The binder covers a mixed surface on its target, a CENP-V/GFA domain-containing protein from Dikarya: hydrophobic helical stretches, strands bearing aromatic and positively charged side chains, and the loops around them.

Target sequence: MVTSWSYSGVLGKIKTPWLHDVSTIIYIHAFALVLIAPTYKNTRTSSMPRYTGSCFCCKIKYNLDLSSPDDARTSLCHCRNCKKAFGTNYGLTSKIPKDAITVTDGRPKEHAADNGSGMVIHREFCDNCGSFILEYGDAVKEQFRYICVGSLDDPEVLPPKGEFFCSSRASWMPEVPDVFHKQQIKE

Starting design, a 63-residue minibinder with two helices: MNEEEIRISKEEALAIAKKIARKLEKKMEETEREGKLTEKRRKKIENLLWDLDAYINYLALGR

Predicted starting complex, target first:
């Protein structure tokens, strides 16, 4: 792990020249702590939703067990790597806790390689029909999986709430309405 | 003028972003349980969480 420190201007400021928003993230953490309200009284009950999915040929099947629909963060991404990996003009994945997915039938095949980022990316697919099931990077392999939304039996159960790399959206494609938008990651 | 920058590695930035996201999620849940999570406050926190997800995915998936 490499750490470097640089101050900008007269007063010190945390900067990452390759990631301009990190100082904002640190500020947001401090601000969010101020939002705590003191009192809690209720108990809650909730049902755990279960979703199901498969590859095109149904050789691979899985269950997706979430504590809440909010445990899934579904987004579109217009970056070049998503376009190449999905073979479309965007990627559409639902980020879920690692333990939320259970493969019940078959066994996905894996492609693992460095995408030029310095990070090994794992992509799991059906070796009989080619369907893309999920991906993850080594940095989050113990925490998250990114389910390809088209592999869900009902692809509308986890609608997108975010759209990333919007500056690279294909010119014919409209903006996804009513979601978070980020144009790019600036360096 | 002397210019000093605090440089953080990609791995450190990812760890910080994940930690902040977890704390924001917990605080939103606590605020909601207390009946004090306004729609304005929820939208603000959700935007921050989605902005963090953009960086997490960039750092973790090479996107």
């Amino acid at each position: 792990m490499v750490t470097s420190w640089s101050y900008s201007g007269v007063l010190g400021k945390i900067k990452t020249p390759w990631l301009h928003d990190v100082s904002t993230i640190i500020y947001i953490h401090a601000f969010a702590l101020v939002l705590i309200a003191p009192t809690y009284k209720n108990t809650r009950t909730s049902s755990m939703p279960r979703y199901t999915g498969s590859c095109f040929c149904c050789k691979i099947k899985y269950n997706l067990d979430l504590s809440s629909p909010d445990d899934a963060r579904t987004s579109l991404c217009h970056c070049r790597n998503c376009k190449k990996a999905f073979g479309t003009n965007y990627g559409l994945t639902s980020k879920i806790p690692k333990d939320a997915i259970t493969v019940t039938d078959g066994r996905p095949k894996e492609h693992a390689a460095d995408n030029g980022s310095g990070m090994v990316i794992h992509r799991e697919f059906c070796d009989n029909c080619g369907s893309f099931i999920l991906e993850y990077g080594d940095a989050v392999k113990e925490q998250f999986r990114y389910i390809c939304v088209g592999s869900l039996d009902d692809p509308e159960v986890l609608p997108p709430k975010g759209e990333f790399f919007c500056s690279s959206r294909a010119s014919w494609m409209p903006e996804v309405p009513d979601v978070f938008h980020k144009q790019q990651i600036k360096e | 003028m002397n210019e000093e920058e605090i440089r953080i590695s990609k791995e450190e930035a990812l760890a910080i972003a994940k930690k902040i996201a977890r704390k924001l999620e917990k605080k939103m849940e606590e605020t909601e349980r207390e009946g004090k999570l306004t729609e304005k406050r929820r939208k603000k926190i959700e935007n921050l969480l989605w902005d963090l997800d953009a960086y997490i995915n960039y750092l973790a998936l090479g996107r």

All structures and effects on binding are computed, and none has been tested experimentally. Residues are the binder's unless marked as the target's. Each trial edits the current lead, initially the starting design.

Trial 1. How is binding affected by serine in place of Lys18 and glutamate in place of Asp51? Lys18, in helix 1, hydrogen-bonds to target Gln143. Asp51, in helix 2, touches target Phe180 and forms a salt bridge with target Lys182.

Result: Positively, by prediction, and both edits carry forward. Ser18 has no steady contact, while Glu51 keeps both partners. Its longer reach may suit the bridge, but neither edit is tested alone.

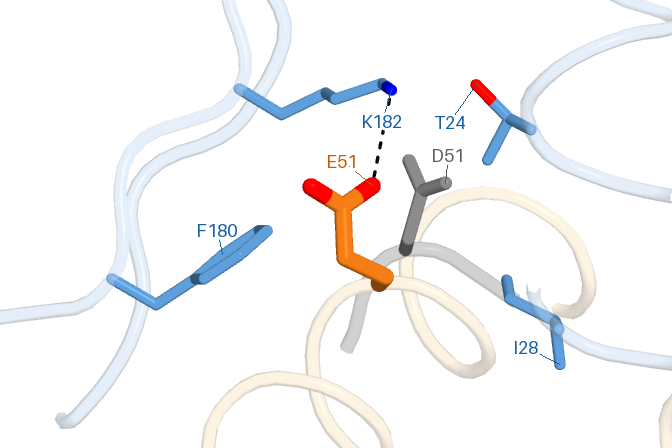
Glutamate (orange) in place of Asp51 (gray), with target residues including Phe180 and Lys182 in blue. Dashes in these pictures mark polar contacts in a single prediction; the discussion ignores those that don't recur across predictions.

Trial 2. Which way does affinity shift with glutamate in place of Trp50 and aspartate in place of Ile56? In helix 2, Trp50 lies against a patch including target Arg73, Phe164 and Phe180, while Ile56 grazes target Lys95.

Result: Neither way; predicted affinity holds, and the lead stays. In a different pose, Glu50 touches only target Phe180, while Asp56 bonds to target His29 and Lys95. These polar links may offset the lost aromatic packing.

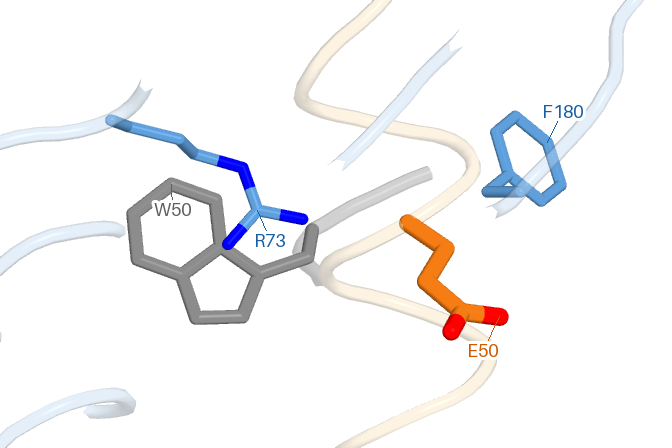
Glutamate in place of Trp50 near target Arg73 and Phe180, with the old binder overlaid on the new pose.

Trial 3. Are asparagine in place of Lys23 and leucine in place of Glu51 an upgrade? Lys23, in helix 1, touches target Ile36, and Glu51 bridges to target Lys182.

Result: No, a predicted sideways move, not adopted. Asn23 brushes target Leu33, and Leu51 rests against target Ile25, Phe180 and Lys182. Hydrophobic contact may substitute for the bridge.

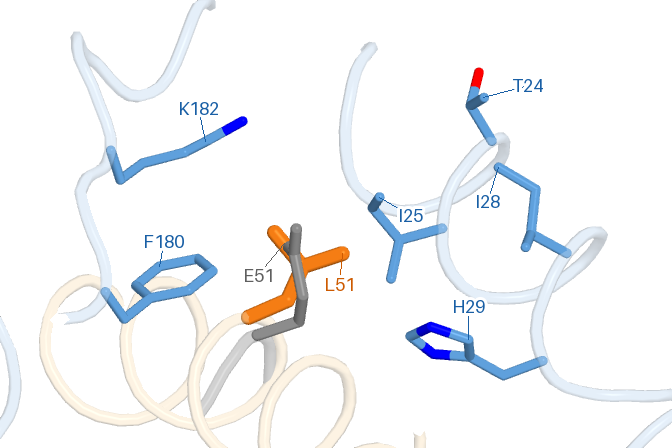
Leucine in place of Glu51, near target Ile25, Phe180 and Lys182.

Trial 4. Stronger binder, weaker binder or no change: where do leucine in place of Asn47 and lysine in place of Asp53 belong? In helix 2, Asn47 touches target Phe180, and Asp53 forms salt bridges with target Arg73 and Lys95.

Result: A much weaker binder by prediction, so both are dropped. No reliable pose emerges. Repulsion between Lys53 and the target's positive pair is plausible, though Leu47 may contribute.

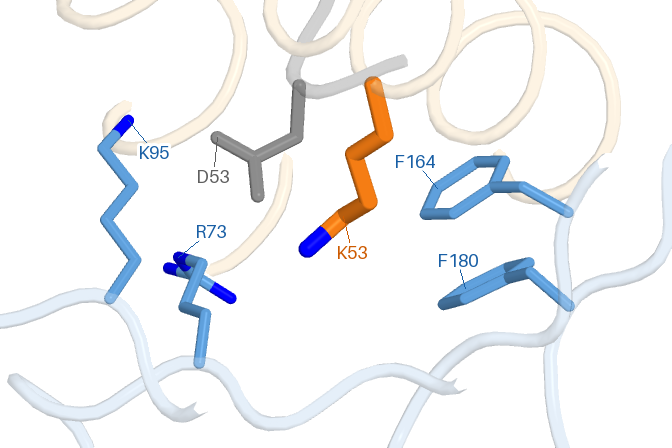
Lysine in place of Asp53, with target Arg73 and Lys95.

Trial 5. Are phenylalanine in place of Leu49 and glycine in place of Tyr58 harmful or helpful? In helix 2, Leu49's backbone bonds to target Arg73. Tyr58 meets target Phe165, Ile185 and Glu187, hydrogen-bonding to the last.

Result: Very harmful in the model; the lead stays. The binder cannot be placed with confidence. Glycine removes a ring and may loosen the helix, while phenylalanine may crowd its neighbors.

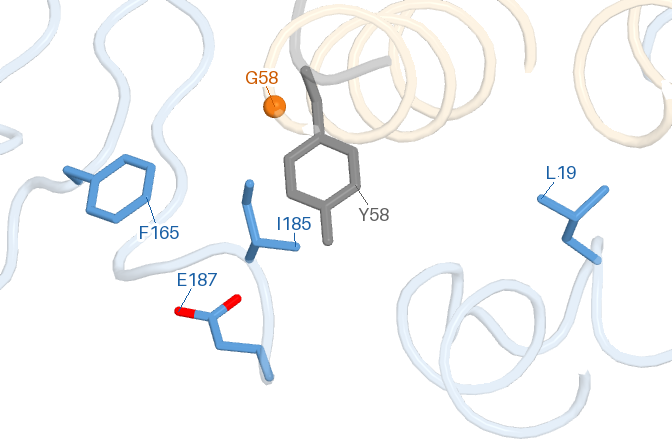
Glycine in place of Tyr58, with target Phe165, Ile185 and Glu187.

Trial 6. What happens with valine in place of Arg7 and lysine in place of Tyr58? Arg7, in the opening loop, skims target Lys15 and Pro17. Tyr58 contacts target Phe165, Ile185 and Glu187.

Result: Predicted binding weakens, and neither edit is kept. The pose shifts, with Val7 against target Pro17. Lys58 bridges to target Glu187 but loses target Phe165, hinting that a charge pair cannot replace the ring.

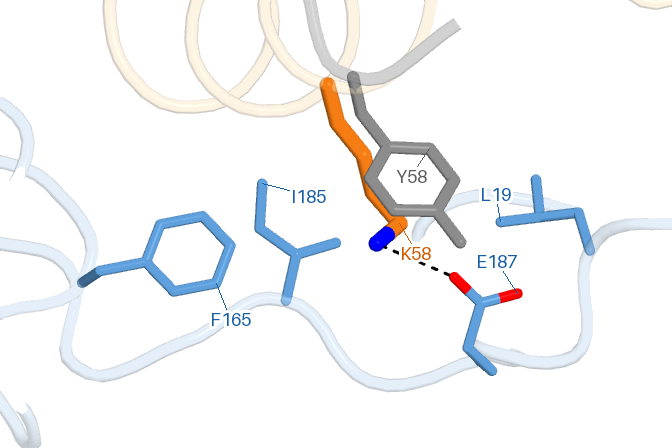
Lysine in place of Tyr58, with target Phe165, Ile185 and Glu187.

Trial 7. How is binding affected by tyrosine in place of Glu30 and glutamine in place of Asp53? Glu30, in helix 1, grazes target Ala37 and Thr39. Asp53 pairs with target Arg73 and Lys95.

Result: Hardly at all, by prediction; the lead stays. Tyr30 meets target Tyr40, and Gln53 hydrogen-bonds to both former partners. A neutral polar group may therefore suffice at 53.

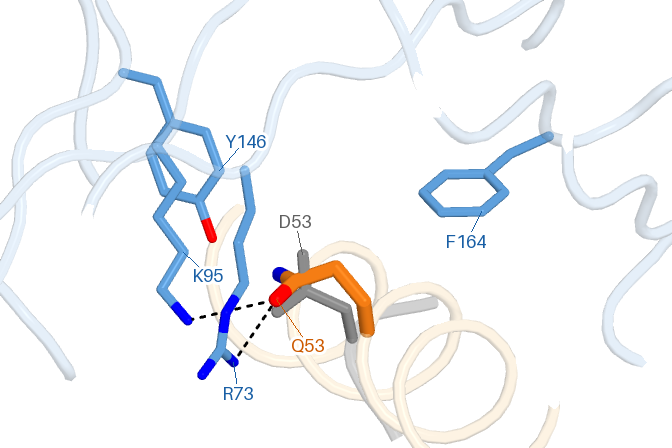
Glutamine in place of Asp53, near target Arg73 and Lys95.

Trial 8. Which way does affinity move with glutamine in place of Lys10 and phenylalanine in place of Ile20? In helix 1, Lys10 touches target Trp18 and bonds to the backbone of target Ser117. Ile20 touches target His29.

Result: Downward; predicted affinity drops, and both are discarded. Gln10 loses the hydrogen bond, and Phe20 meets target Ile28 in a shifted pose. Either the lost bond or the added bulk could be responsible.

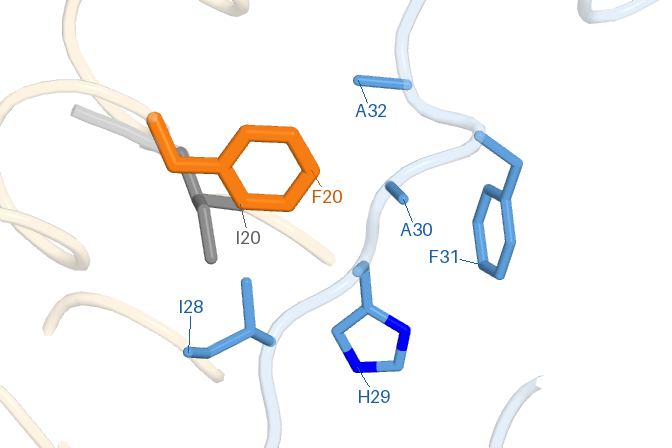
Phenylalanine in place of Ile20, near target Ile28 and His29.

Trial 9. Are methionine in place of Ile8 and tyrosine in place of Arg63 an upgrade? Loop residue Ile8 contacts target Ile14, Lys15 and Thr16. Terminal Arg63 lies against target Cys77, Cys79 and Cys82 and bridges to target Glu135.

Result: No, a predicted downgrade, not kept. Met8 loses target Ile14. Tyr63 gains target Phe165 but gives up target Cys82 and the salt bridge, which may explain part of the cost.

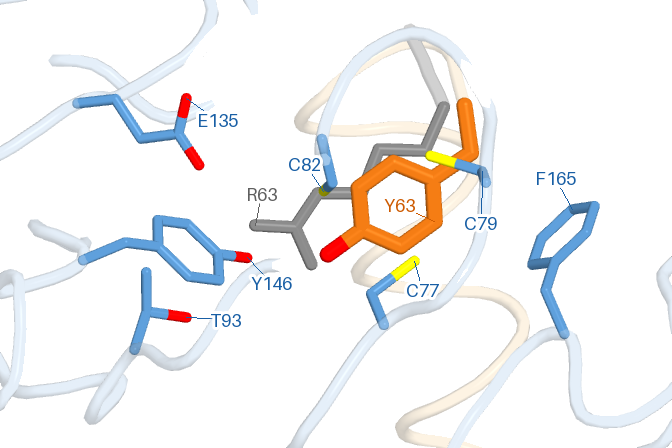
Tyrosine in place of Arg63, with target Cys77, Cys79, Glu135 and Phe165.

Trial 10. Stronger, weaker or unchanged: where do valine in place of Ala54 and phenylalanine in place of Tyr55 fall? In helix 2, Ala54 touches target Phe164 and Lys182, and Tyr55 touches target Leu19 and Ile25.

Result: Far weaker predicted binding; the lead stays. The pose shifts, Val54 adds target Phe180, and Phe55 loses target Ile25. Branched valine may fit this helical site poorly, though the missing hydroxyl could also matter.

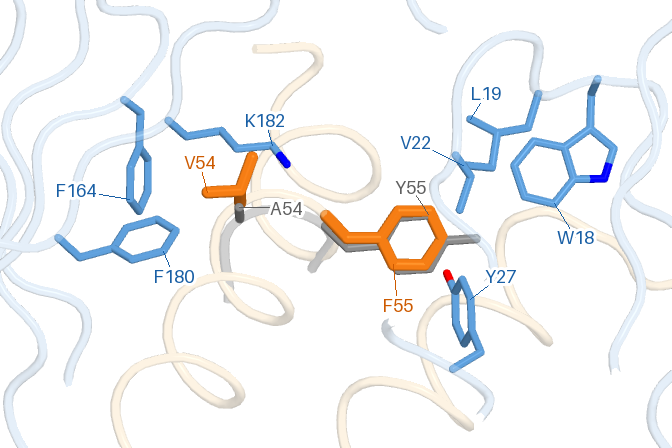
Valine in place of Ala54 and phenylalanine in place of Tyr55, with target Leu19, Phe164 and Lys182.

Trial 11. Are valine in place of Thr31 and glutamine in place of Glu34 harmful or helpful? Both sit in helix 1, without steady target contact in the current lead.

Result: Very helpful by prediction, and both carry forward. Val31 only brushes target Leu35, and Gln34 has no steady partner. The pose shifts: Ile6 leaves target Lys13 and Ile14, while Glu5 trades target Lys15 for target Cys79, Arg80 and Phe165. A less polar helix may favor this arrangement, but the edited residues' contacts do not explain the gain.

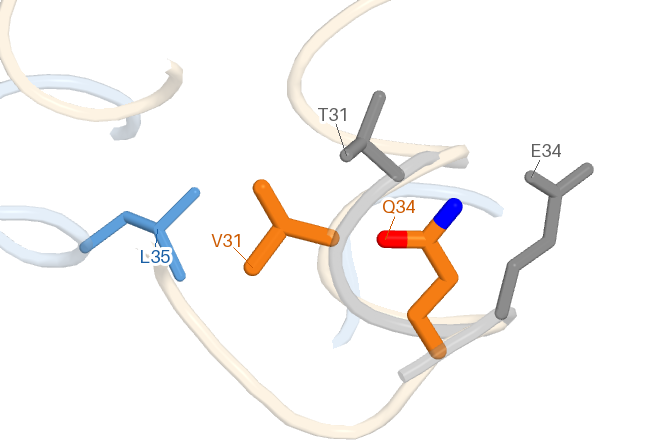
Valine in place of Thr31 and glutamine in place of Glu34, with target Leu35 and the old binder overlaid on the new pose.

Trial 12. What happens with lysine in place of Glu3 and isoleucine in place of Leu37? Both lie in loops, Glu3 grazing target Ser167, Ser168 and Gln184, and Leu37 touching target Ile36.

Result: Nothing much in the model; the lead stays. Lys3 skims target Gln184, and Ile37 retains target Ile36. One edit seems peripheral, the other conservative.

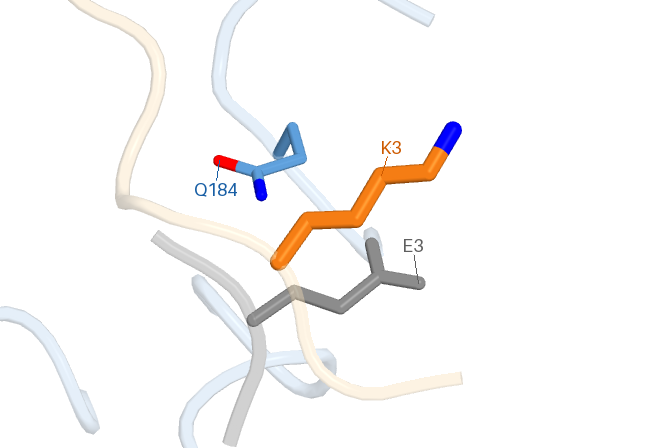
Lysine in place of Glu3, near target Gln184.

Trial 13. How is binding affected by lysine in place of Asn2 and arginine in place of Glu32? Loop residue Asn2 touches target Ser168, and Glu32, in helix 1, just reaches target Ser8.

Result: Little, by prediction, and neither is kept. Neither new side chain holds a contact, suggesting that the old ones contribute little.

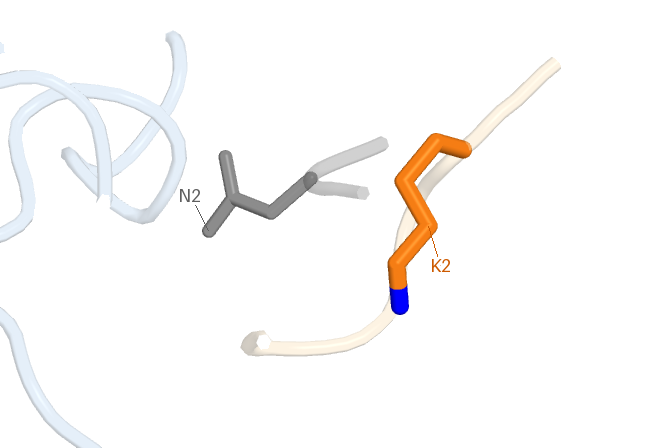
Lysine in place of Asn2, with the old binder overlaid on the new pose and no target residue close enough to draw.

Trial 14. Which way does affinity shift with aspartate in place of Ile6 and histidine in place of Ile45? Ile6 touches target Gln184 and bonds to it through the backbone. Ile45, in helix 2, meets target Ile36.

Result: Downward; affinity is expected to drop, so the lead stays. Both partners remain, but the backbone bond disappears. The more polar side chains may pack less well than isoleucine.

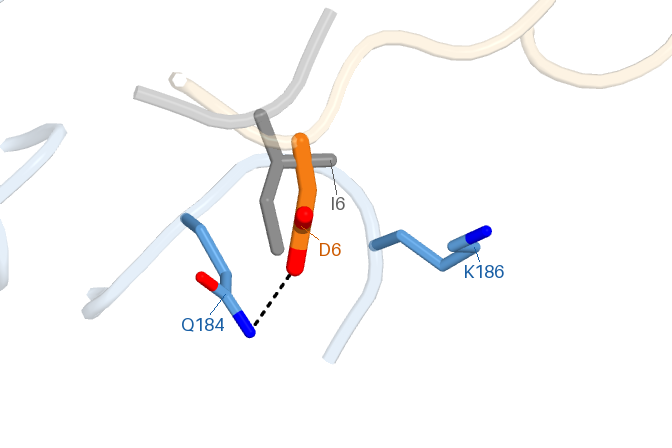
Aspartate in place of Ile6, near target Gln184 and Lys186.

Trial 15. Are leucine in place of Ser18 and arginine in place of Glu32 an upgrade? Ser18 now bonds to the backbone of target His20, and Glu32 grazes target Ser8.

Result: No, a predicted sideways move, not adopted. Leu18 meets target Asp21 and Ile25, while Arg32 has no steady partner. New packing may balance the lost hydrogen bond.

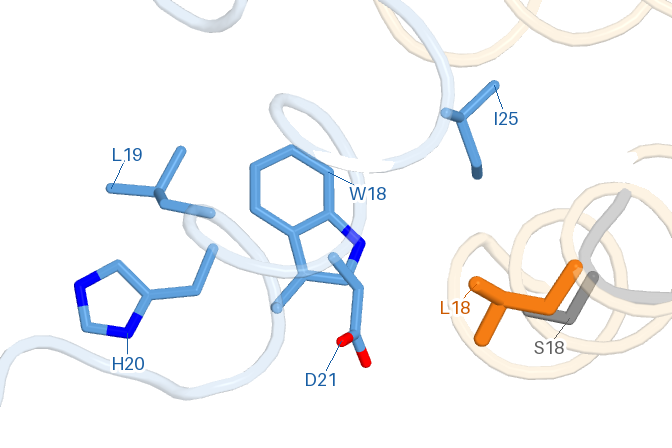
Leucine in place of Ser18, near target His20, Asp21 and Ile25.

Trial 16. Stronger, weaker or unchanged: where do phenylalanine in place of Leu14 and leucine in place of Met28 belong? In helix 1, Leu14 touches target Asp21 and Val22, and Met28 touches target Phe31, Ala32 and Leu35.

Result: No predicted change; the lead stays. Phe14 adds target Trp18, Leu19 and Ile25, and Leu28 adds target Tyr7. Losses elsewhere, including Ser18's hydrogen bond, may cancel these gains.

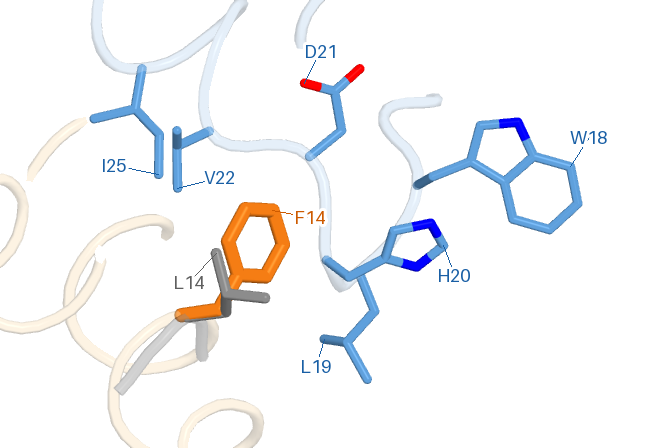
Phenylalanine in place of Leu14, near target Trp18, Leu19 and Ile25.

Trial 17. Are lysine in place of Leu24 and aspartate in place of Tyr58 harmful or helpful? Leu24, in helix 1, rests on target Ala32, and Tyr58 on target Phe165 and Ile185.

Result: Very harmful by prediction, and both are dropped. The pose shifts, Lys24 has no steady contact, Asp58 keeps only target Ile185, and Glu5 loses its partners. Charges probably suit these hydrophobic sites poorly.

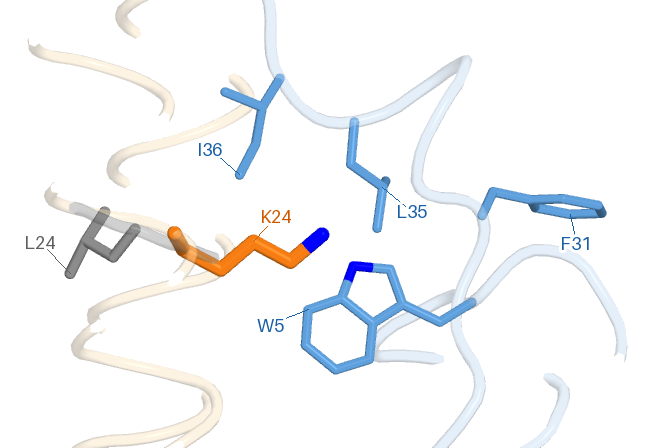
Lysine in place of Leu24, with target Phe31, Leu35 and Ile36 and the old binder overlaid on the new pose.

Trial 18. What happens with aspartate in place of Glu4 and histidine in place of Glu29? Loop residue Glu4 bonds through its backbone to target Gln184, and Glu29, in helix 1, touches target Leu11.

Result: Predicted binding is roughly unchanged, and the lead stays. Asp4 keeps the backbone bond, while His29 loses a contact that is apparently dispensable.

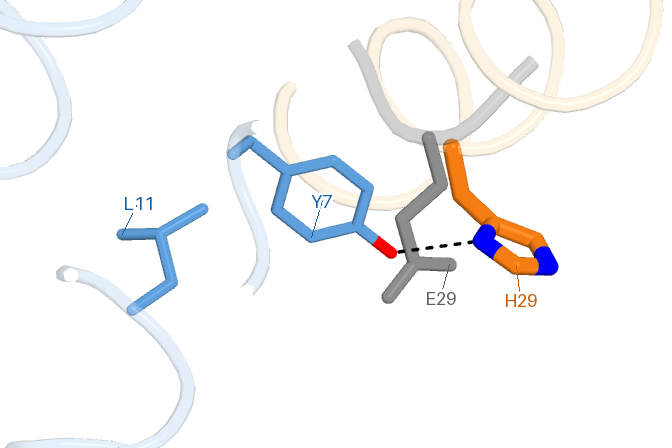
Histidine in place of Glu29, with target Tyr7 and Leu11.

The best design comes from trial 11. It carries Ser18, Val31, Gln34 and Glu51 and is predicted to bind far better than the start, with a confidently modelled interface.

Final sequence: MNEEEIRISKEEALAIASKIARKLEKKMEEVERQGKLTEKRRKKIENLLWELDAYINYLALGR

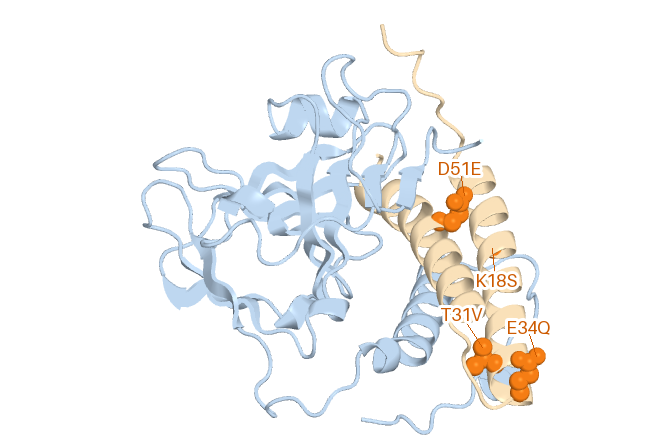
The final complex, with the target pale blue, the binder pale orange and side chains that differ from the start as orange spheres.

The predictions favor a binder whose second helix carries most of the interface. They point to an aromatic residue at 58 against target Phe165 and Ile185, an acidic or neutral polar residue at 53 facing target Arg73 and Lys95, and small Ala54 alongside Tyr55. Position 51 accepts glutamate or leucine, and Trp50, despite its broad contact, is replaceable when Asp56 comes too and the pose changes. Leu24, Met28, Ile45 and Leu49 cover the target's hydrophobic helix, Val31 and Gln34 are favored as a pair, and Arg63 supplies a positive charge for target Glu135.

Because the edits come in pairs, these single-position preferences remain inferences. The predictions lean against removing the ring at 58, putting positive charge at 53, adding bulk at 20 or 54, losing the charge at 63, and making 6, 24 or 45 polar.